Target, uracil phosphoribosyltransferase: MDITVVEHPLARHYLTILRDKDTAPESFRETTRRLCYLLLTEATARTPLAEGTVTTPLADTPGYRLAHQMVAVPVLRAGLGLLDAVLDLLPDVKVGYAGVARDEETALPQEYYYKIPDLSDSQVLILEPMLATGGSLSWAIEKVKGSGATDITAICVVAAPEGVKRINNDHPDVRIVAAGLDEGLNDHFYIVPGLGDMGDRLFGTY

Starting nanobody (VHH): DVQLVESGGGLVQPGGSLRLSCAASESTFDALMEAWYRQGPGEQRELVAVILVGGIIDYADSVKGRFTISRDNAKNMVYLLMSNLRPEDTAVYYCNRDDLGPWGQGTQVTVSS

Folding the sequences together gives this model.
């Protein structure tokens, strides 16, 4: 399996708070935001830079700026929980919009909104907090590839081996960064030990 | 439960303007996404305008430059100012926050020549 698990002590600390069933929605949302900074640090560790010169009040010195437009694509609705940190850390990021529901008769993804710009010169961060079966993430990857993306990283809070293997098979060029790789899916396709339903915990919709 | 109520629709001539309002019955915490959607007869619901956390605003290409989304935090209201309306804008307009169901009744906008 090809996945990067963030092993930073703070990431482990924050993930524990998210797993705790007694963590209230406000604390859950704030802790998700804090964990996402660590995920973003890992996801951008090798981001290409453009070299130049910057003038300080005292001197000219070498400087470096991001080489490409960054684009974040939250997989709705749980992906919104990661977006706050992305907007804060990367204030020039553009946001792609993808809404999908599963058709009950076909089990295939059914779009209800999709707006993603031309991505041919962009670094794309797909925000998928819960990588379970990999269906929603695979759909989102196909959409961004259809808009020209070639540099794609998925940012997850927790992942199941089943979902990771699916993405590695279907999209071997996509990097996966997560705070945890869990034991697997149960008979109802929930991640175990997991943290519950990310959307419900973020938005208080139990 | 928070209920969202849309208002301000009506019949208008092409090139006209309308201002839609979205009132919430109460607020329980800050929304990460506030949005207007629309749905024409026999069509899927589409996102028209959005305010994201951090104040980022975005629009569907079909309405960019003609529609303006805004929020009044003191009144807990979200607005959609629609100008230079076209027959293609005829739809039921819905507001939503954080992509949550259930959807309200919406407000009908009809643009006819």
């Amino acid at each position: 399996m090809d996945i990067t698990v963030v092993e930073h002590p703070l990431a482990r600390h924050y993930l524990t708070i998210l797993r705790d069933k007694d963590t209230a929605p406000e604390s859950f949302r704030e802790t998700t935001r804090r964990l996402c900074y660590l995920l973003l640090t890992e996801a951008t560790a090798r981001t290409p830079l453009a070299e130049g010169t910057v003038t300080t009040p005292l001197a000219d010195t070498p400087g470096y700026r991001l080489a490409h437009q960054m684009v974040a694509v939250p997989v709705l609705r749980a992906g919104l929980g990661l977006l706050d940190a992305v907007l804060d850390l990367l204030p020039d990021v553009k946001v792609g919009y993808a809404g999908v529901a599963r058709d009950e008769e076909t089990a295939l993804p059914q779009e209800y909104y999709y707006k993603i710009p031309d991505l041919s010169d962009s670094q794309v961060l797909i925000l998928e907090p819960m990588l379970a079966t990999g269906g929603s993430l695979s759909w989102a990857i196909e959409k961004v590839k259809g808009s020209g993306a070639t540099d794609i990283t998925a940012i997850c809070v927790v992942a199941a081996p089943e979902g990771v293997k699916r993405i590695n098979n279907d999209h071997p060029d996509v990097r996966i960064v997560a705070a945890g790789l869990d034991e697997g899916l149960n008979d109802h396709f929930y991640i175990v030990p997991g943290l519950g339903d990310m959307g419900d915990r973020l938005f208080g919709t139990y | 439960d928070v209920q969202l109520v849309e208002s301000g629709g009506g019949l208008v001539q092409p090139g006209g303007s309308l201002r839609l309002s979205c009132a919430a019955s109460e607020s329980t915490f800050d929304a990460l996404m506030e949005a207007w959607y629309r749905q024409g007869p026999g069509e899927q619901r589409e996102l028209v305008a959005v305010i994201l956390v951090g104040g980022i605003i975005d629009y569907a290409d079909s309405v960019k430059g003609r529609f303006t989304i805004s929020r009044d935090n003191a009144k807990n209201m979200v607005y959609l100012l629609m100008s230079n309306l076209r027959p293609e804008d005829t739809a039921v307009y819905y507001c939503n926050r954080d992509d949550l169901g259930p959807w309200g009744q919406g407000t009908q906008v009809t643009v006819s020549s």

The site combined helical target residues, including E26, R29, L80, L83, D84, L87 and F203, with strand residues such as V95, Y97 and Y112 and the loop residue L76. In the starting design, CDR1 lay against target R29, L80 and F203, CDR2 covered the stretch from L83 to L87 along with V95 and Y97, and CDR3 reached R77, Y112 and F203. Residues are numbered sequentially along each chain, without an antibody numbering scheme.

All structures and outcomes came from a predictive model's assessment of the interface, and none was confirmed by experiment. Each candidate carried mutations in the binder and was compared with the parent, the best design up to that point.

D98S, in CDR3, scored far below the starting design. The aspartate had rested against target F203, and with serine the model could not place the binder reliably. Losing either the charge or some of the side chain's reach may have been responsible.

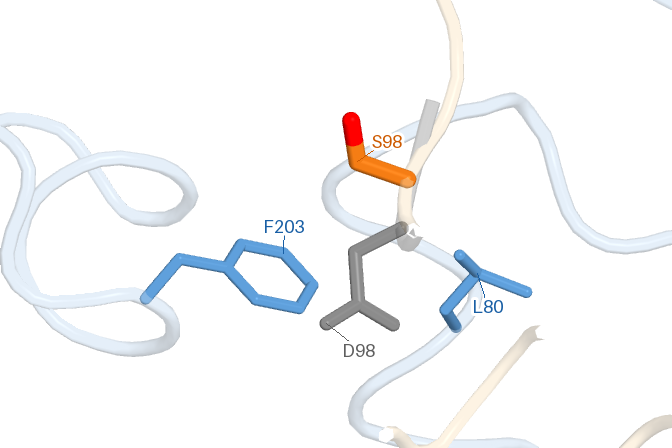
D98S overlaid on the parent's pose near target L80 and F203, with the old side chain gray, the new one orange and target residues blue. These views use one predicted model apiece and draw its polar contacts as dashes; the text goes by what most predictions agree on, which may be fewer bonds.

D30P+V53A+D58N+D99M was expected to reduce affinity, and its binding mode was uncertain. In the parent, binder D30 had made a backbone hydrogen bond to target R29, V53 had touched target D84, and D99 had hydrogen bonded to target Y112, while D58 was peripheral. The loss could not be assigned to any one mutation.

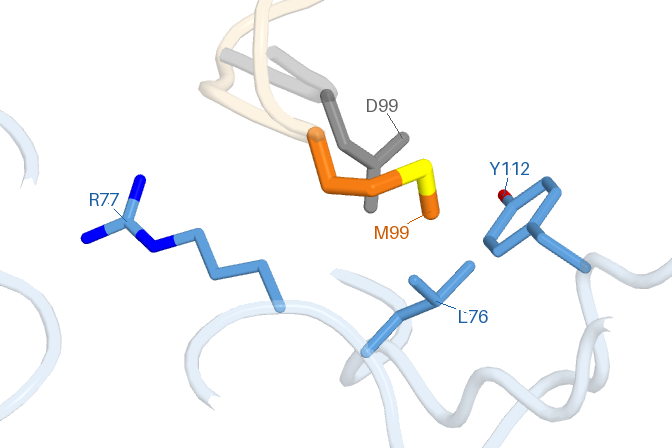
D99M with target L76, R77 and Y112.

V53F, in CDR2, scored far below the parent. Valine had sat against target D84, and the phenylalanine version found no dependable pose. The larger ring may have been hard to accommodate with the binder as it then stood.

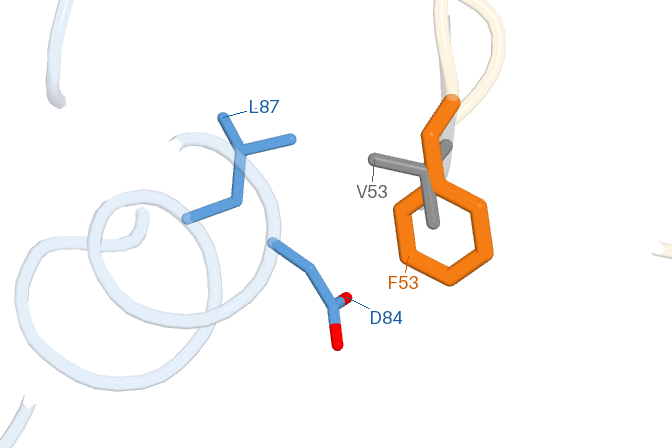
V53F beside target D84 and L87.

With F29Y, in CDR1, predicted affinity was essentially unchanged, and the parent was kept. The tyrosine still lay against target R29 but gave up the phenylalanine's contact with target F203, which binder L100 picked up. The added hydroxyl brought no evident benefit.

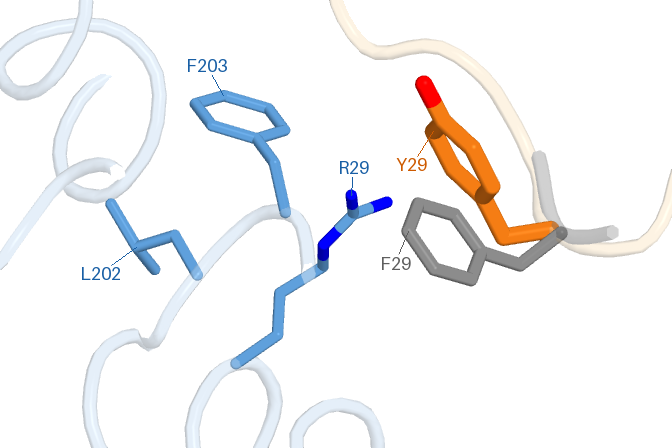
F29Y among target R29, L202 and F203.

I56Y, in CDR2, was expected to enhance affinity and became the new parent. Like isoleucine, tyrosine packed against target L87, but it also formed a hydrogen bond to that residue's backbone. The gain plausibly came from keeping a nonpolar contact while adding a polar one, a combination that suits tyrosine.

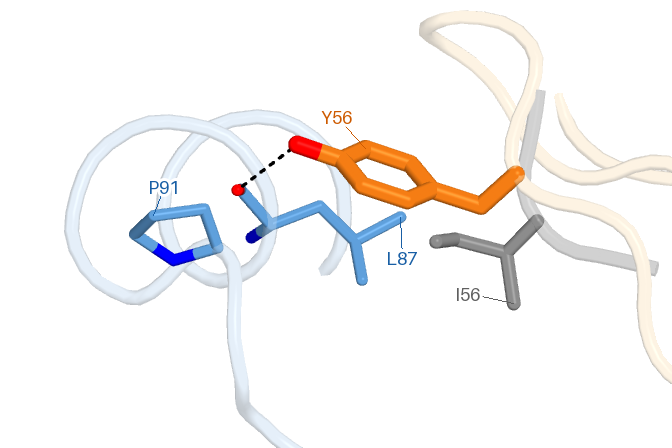
I56Y near target L87 and P91.

T28S+F29M+L32A+L52M fell far below this parent and yielded no trustworthy complex. Binder T28 had only grazed the target, but F29 and L32 had shared target F203, L32 had also covered L80, and L52 had lain across L83, L87, V95 and Y97. Reshaping so much hydrophobic packing at once was probably too disruptive.

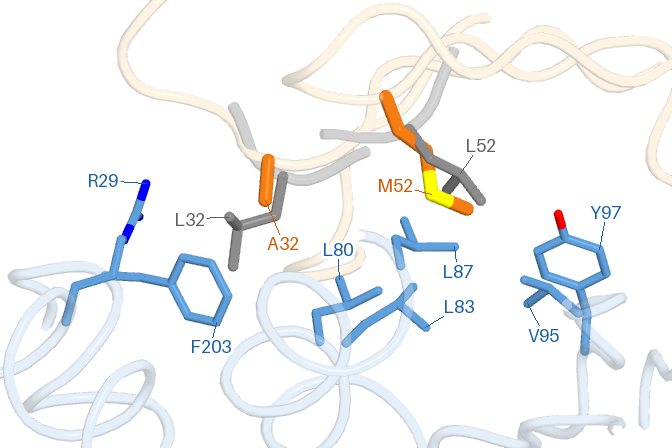
L52M and L32A overlaid on the parent's pose, with target R29, L80, L83, L87, V95, Y97 and F203.

D99F, in CDR3, scored below the parent. The aspartate now lay against target L76, and phenylalanine kept that contact while also reaching L80. The contacts did not explain the decline, a reminder that extra hydrophobic packing need not improve a design.

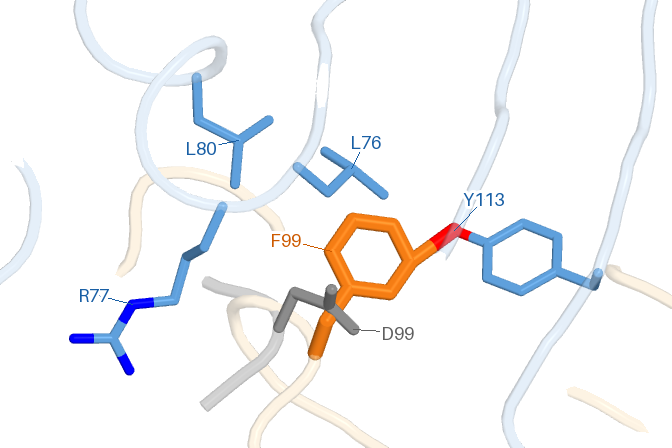
D99F with target L76, R77, L80 and Y113.

L52Y+V53R+Y59D+P102K was expected to reduce affinity sharply, and the binder's placement became unreliable. Binder L52 had occupied the nonpolar patch around target L83 and Y97, V53 had touched target D84, Y59 had brushed target K115, and P102 had met target E104. Each new charge suited its former neighbor on paper, but that did not suffice for the combination.

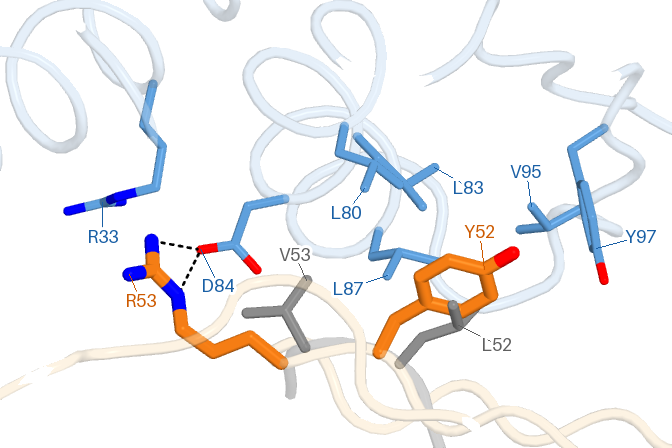
L52Y and V53R near target L80, L83, D84, L87, V95 and Y97.

G101K, in CDR3, scored above the parent and was carried forward. Glycine had only skimmed target E104, and lysine made no lasting target contact. New packing appeared elsewhere, with binder R45 and W103 against target Y112 and binder D58 against target Y97. The benefit therefore seemed indirect, perhaps because replacing a flexible glycine changed how the loop sat.

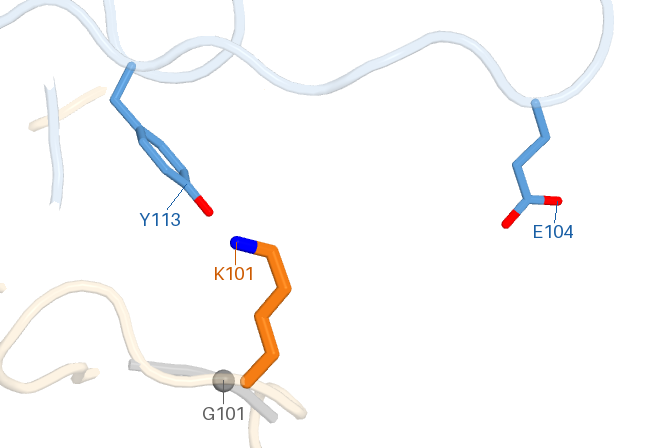
G101K near target E104 and Y113.

For D99G, a large drop in affinity was expected. Glycine gave up the packing against target L76 and only brushed R77 and Y112. Binder R45 also lost its packing on target Y112, and a new backbone hydrogen bond from binder Y59 to target K115 evidently did not compensate.

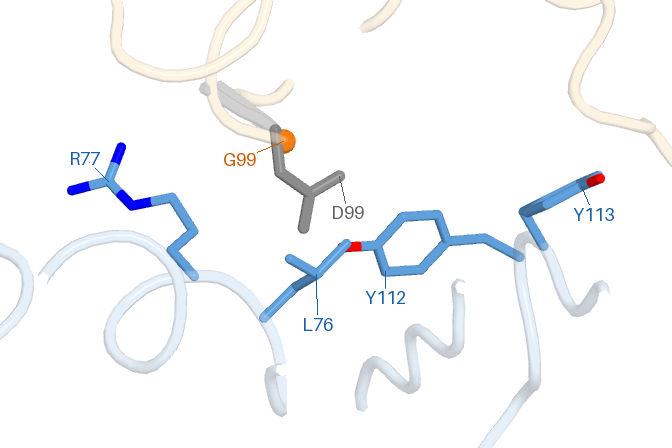
D99G with target L76, R77, Y112 and Y113.

D98Q scored far below the parent. Glutamine still touched target F203, although binder D58 lost its contact with target Y97. Together with the serine result, this suggested that position 98 needed more than a polar side chain, possibly the negative charge.

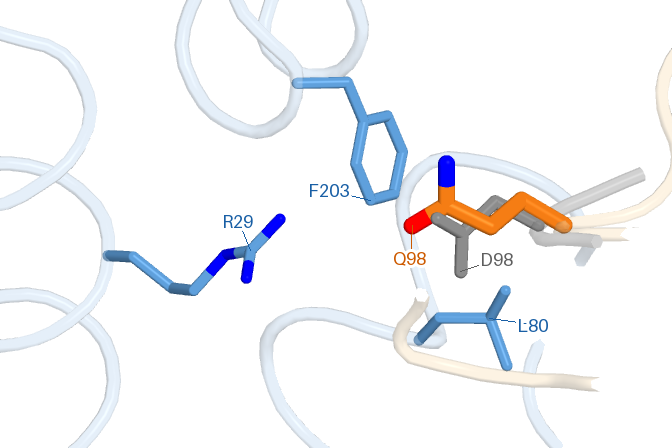
D98Q beside target R29, L80 and F203.

F29L+L32I+M33E+Y56T was expected to reduce affinity greatly, and no convincing pose emerged. Binder F29 and L32 had packed against target R29 and F203, M33 against L76 and L80, and Y56 against L87 and V95, with its hydrogen bond now going to the V95 backbone. Putting a charge against leucines and removing aromatic rings were both plausible costs, though they could not be separated.

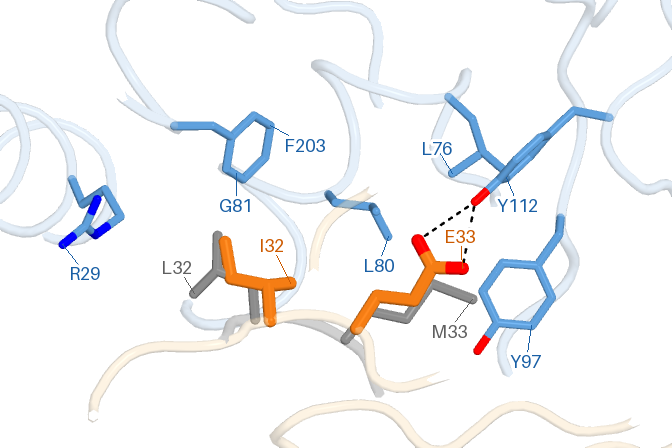
L32I and M33E among target R29, L76, L80, Y97, Y112 and F203.

D98E scored below the parent. Glutamate kept the contact with target F203, reached L80 and formed a salt bridge with R29, but binder R45 lost its packing on target Y112. The decline was smaller than with serine or glutamine, suggesting that charge helped here and that aspartate's shorter length fitted better.

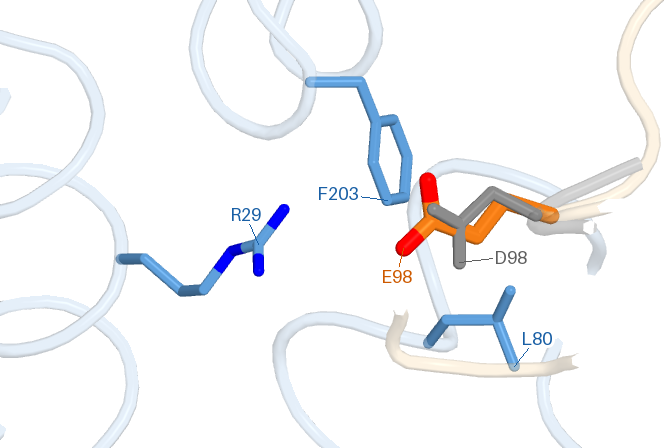
D98E with target R29, L80 and F203.

D99N came in far below the parent. Asparagine stayed against target L76 and added packing and a hydrogen bond to Y112, while binder R45 lost its own packing on that tyrosine. Asparagine is close to aspartate in shape, so the missing charge, common to every replacement tried here, was a likely cause.

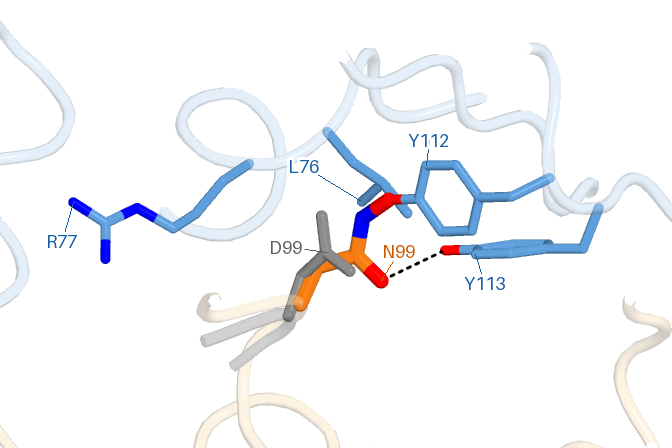
D99N beside target L76, R77, Y112 and Y113.

T28I+D30R+V53F+G55R was expected to enhance affinity and became the parent. Binder position 28 remained without a steady contact. Binder R30 kept the backbone hydrogen bond to target R29 and added a salt bridge to E26, despite lying near R29's like charge. Binder F53 extended from target D84 onto L83 and L87, and R55 formed a salt bridge with D84 where glycine had made no lasting contact.

Elsewhere, binder F29 gained target E26, and binder R45 made a backbone hydrogen bond with target Y112, while CDR2 lost some packing on target V95 and Y97. No single mutation could take the credit. V53F alone had scored far below an earlier parent, so its effect apparently depended on the surrounding sequence.

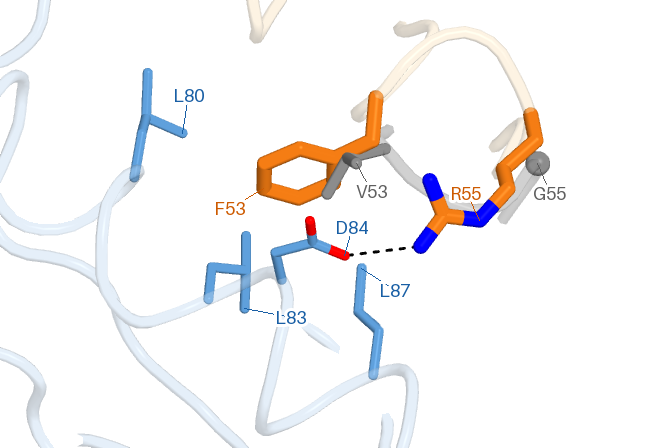
V53F and G55R with target L80, L83, D84 and L87.

F29V+L52P+R55H+D99G scored far below the new parent and had no well-defined pose. It shrank the binder side chain lying across target P25, E26, R29 and F203, put proline in place of a well-packed leucine, and removed the arginine paired with target D84. It also deleted the aspartate then hydrogen bonded to target Y112, a mutation already costly on its own.

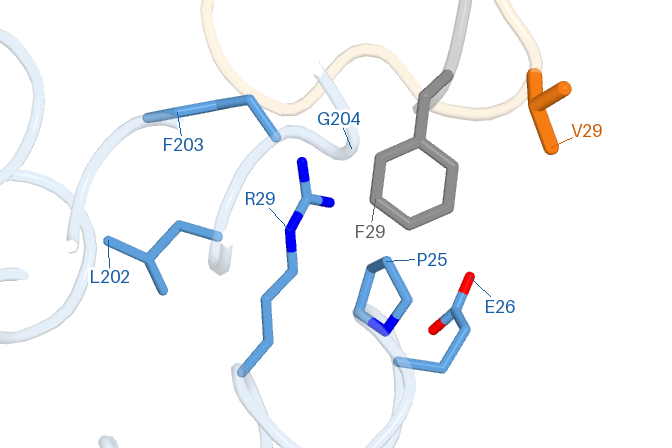
F29V overlaid on the parent's pose, with target P25, E26, R29, L202, F203 and G204.

F53V+R55G+Y56I+D99F was expected to reduce affinity substantially, and the binder shifted on the target. Binder V53 no longer reached target L87, G55 lost the salt bridge to D84, and I56 lay against L87 and V95. Binder F99 packed on target R77, L80 and Y112 without aspartate's hydrogen bond. Although binder D98 gained a salt bridge to target R29, M33 left target L76 and L80, and R45 lost its backbone bond to target Y112. Undoing the CDR2 changes and replacing D99 could both have contributed.

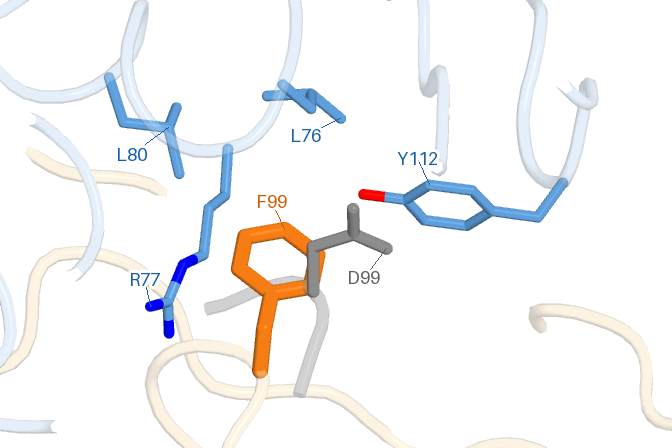
D99F near target L76, R77, L80 and Y112.

The best design overall was T28I+D30R+V53F+G55R+I56Y+G101K, which scored far above the start and had a confidently predicted interface.

Its sequence: DVQLVESGGGLVQPGGSLRLSCAASESIFRALMEAWYRQGPGEQRELVAVILFGRYIDYADSVKGRFTISRDNAKNMVYLLMSNLRPEDTAVYYCNRDDLKPWGQGTQVTVSS

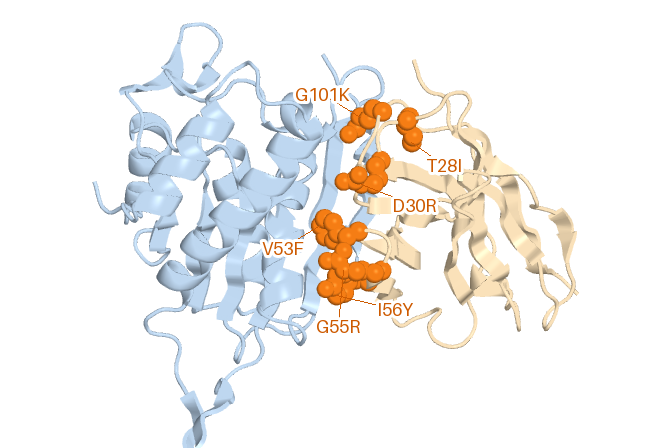
The final complex, with the target pale blue, the binder pale orange and side chains that differ from the start as orange spheres.

The predictions favored a hydrophobic center with charged residues around it. Binder F29, L32 and M33 covered the region around target L76, L80 and F203, and tyrosine was tolerated at position 29. Binder L47, V50, L52, F53 and Y56 supplied nonpolar and aromatic packing across target L83, L87 and Y97. Of these, tyrosine at 56 had support as a single mutation, whereas phenylalanine at 53 was favored only in combination.

Arginines at binder positions 30 and 55 paired with target E26 and D84, though neither was tested alone. Lysine was preferred to glycine at 101, and the framework residues Q44, R45 and W103 engaged the target strand from E111 to Y113. The clearest preference was for aspartate at both 98 and 99, where every replacement lowered predicted affinity, even those that added contacts. The predictions argued against changing either aspartate, and against reshaping several of the central hydrophobic side chains at once.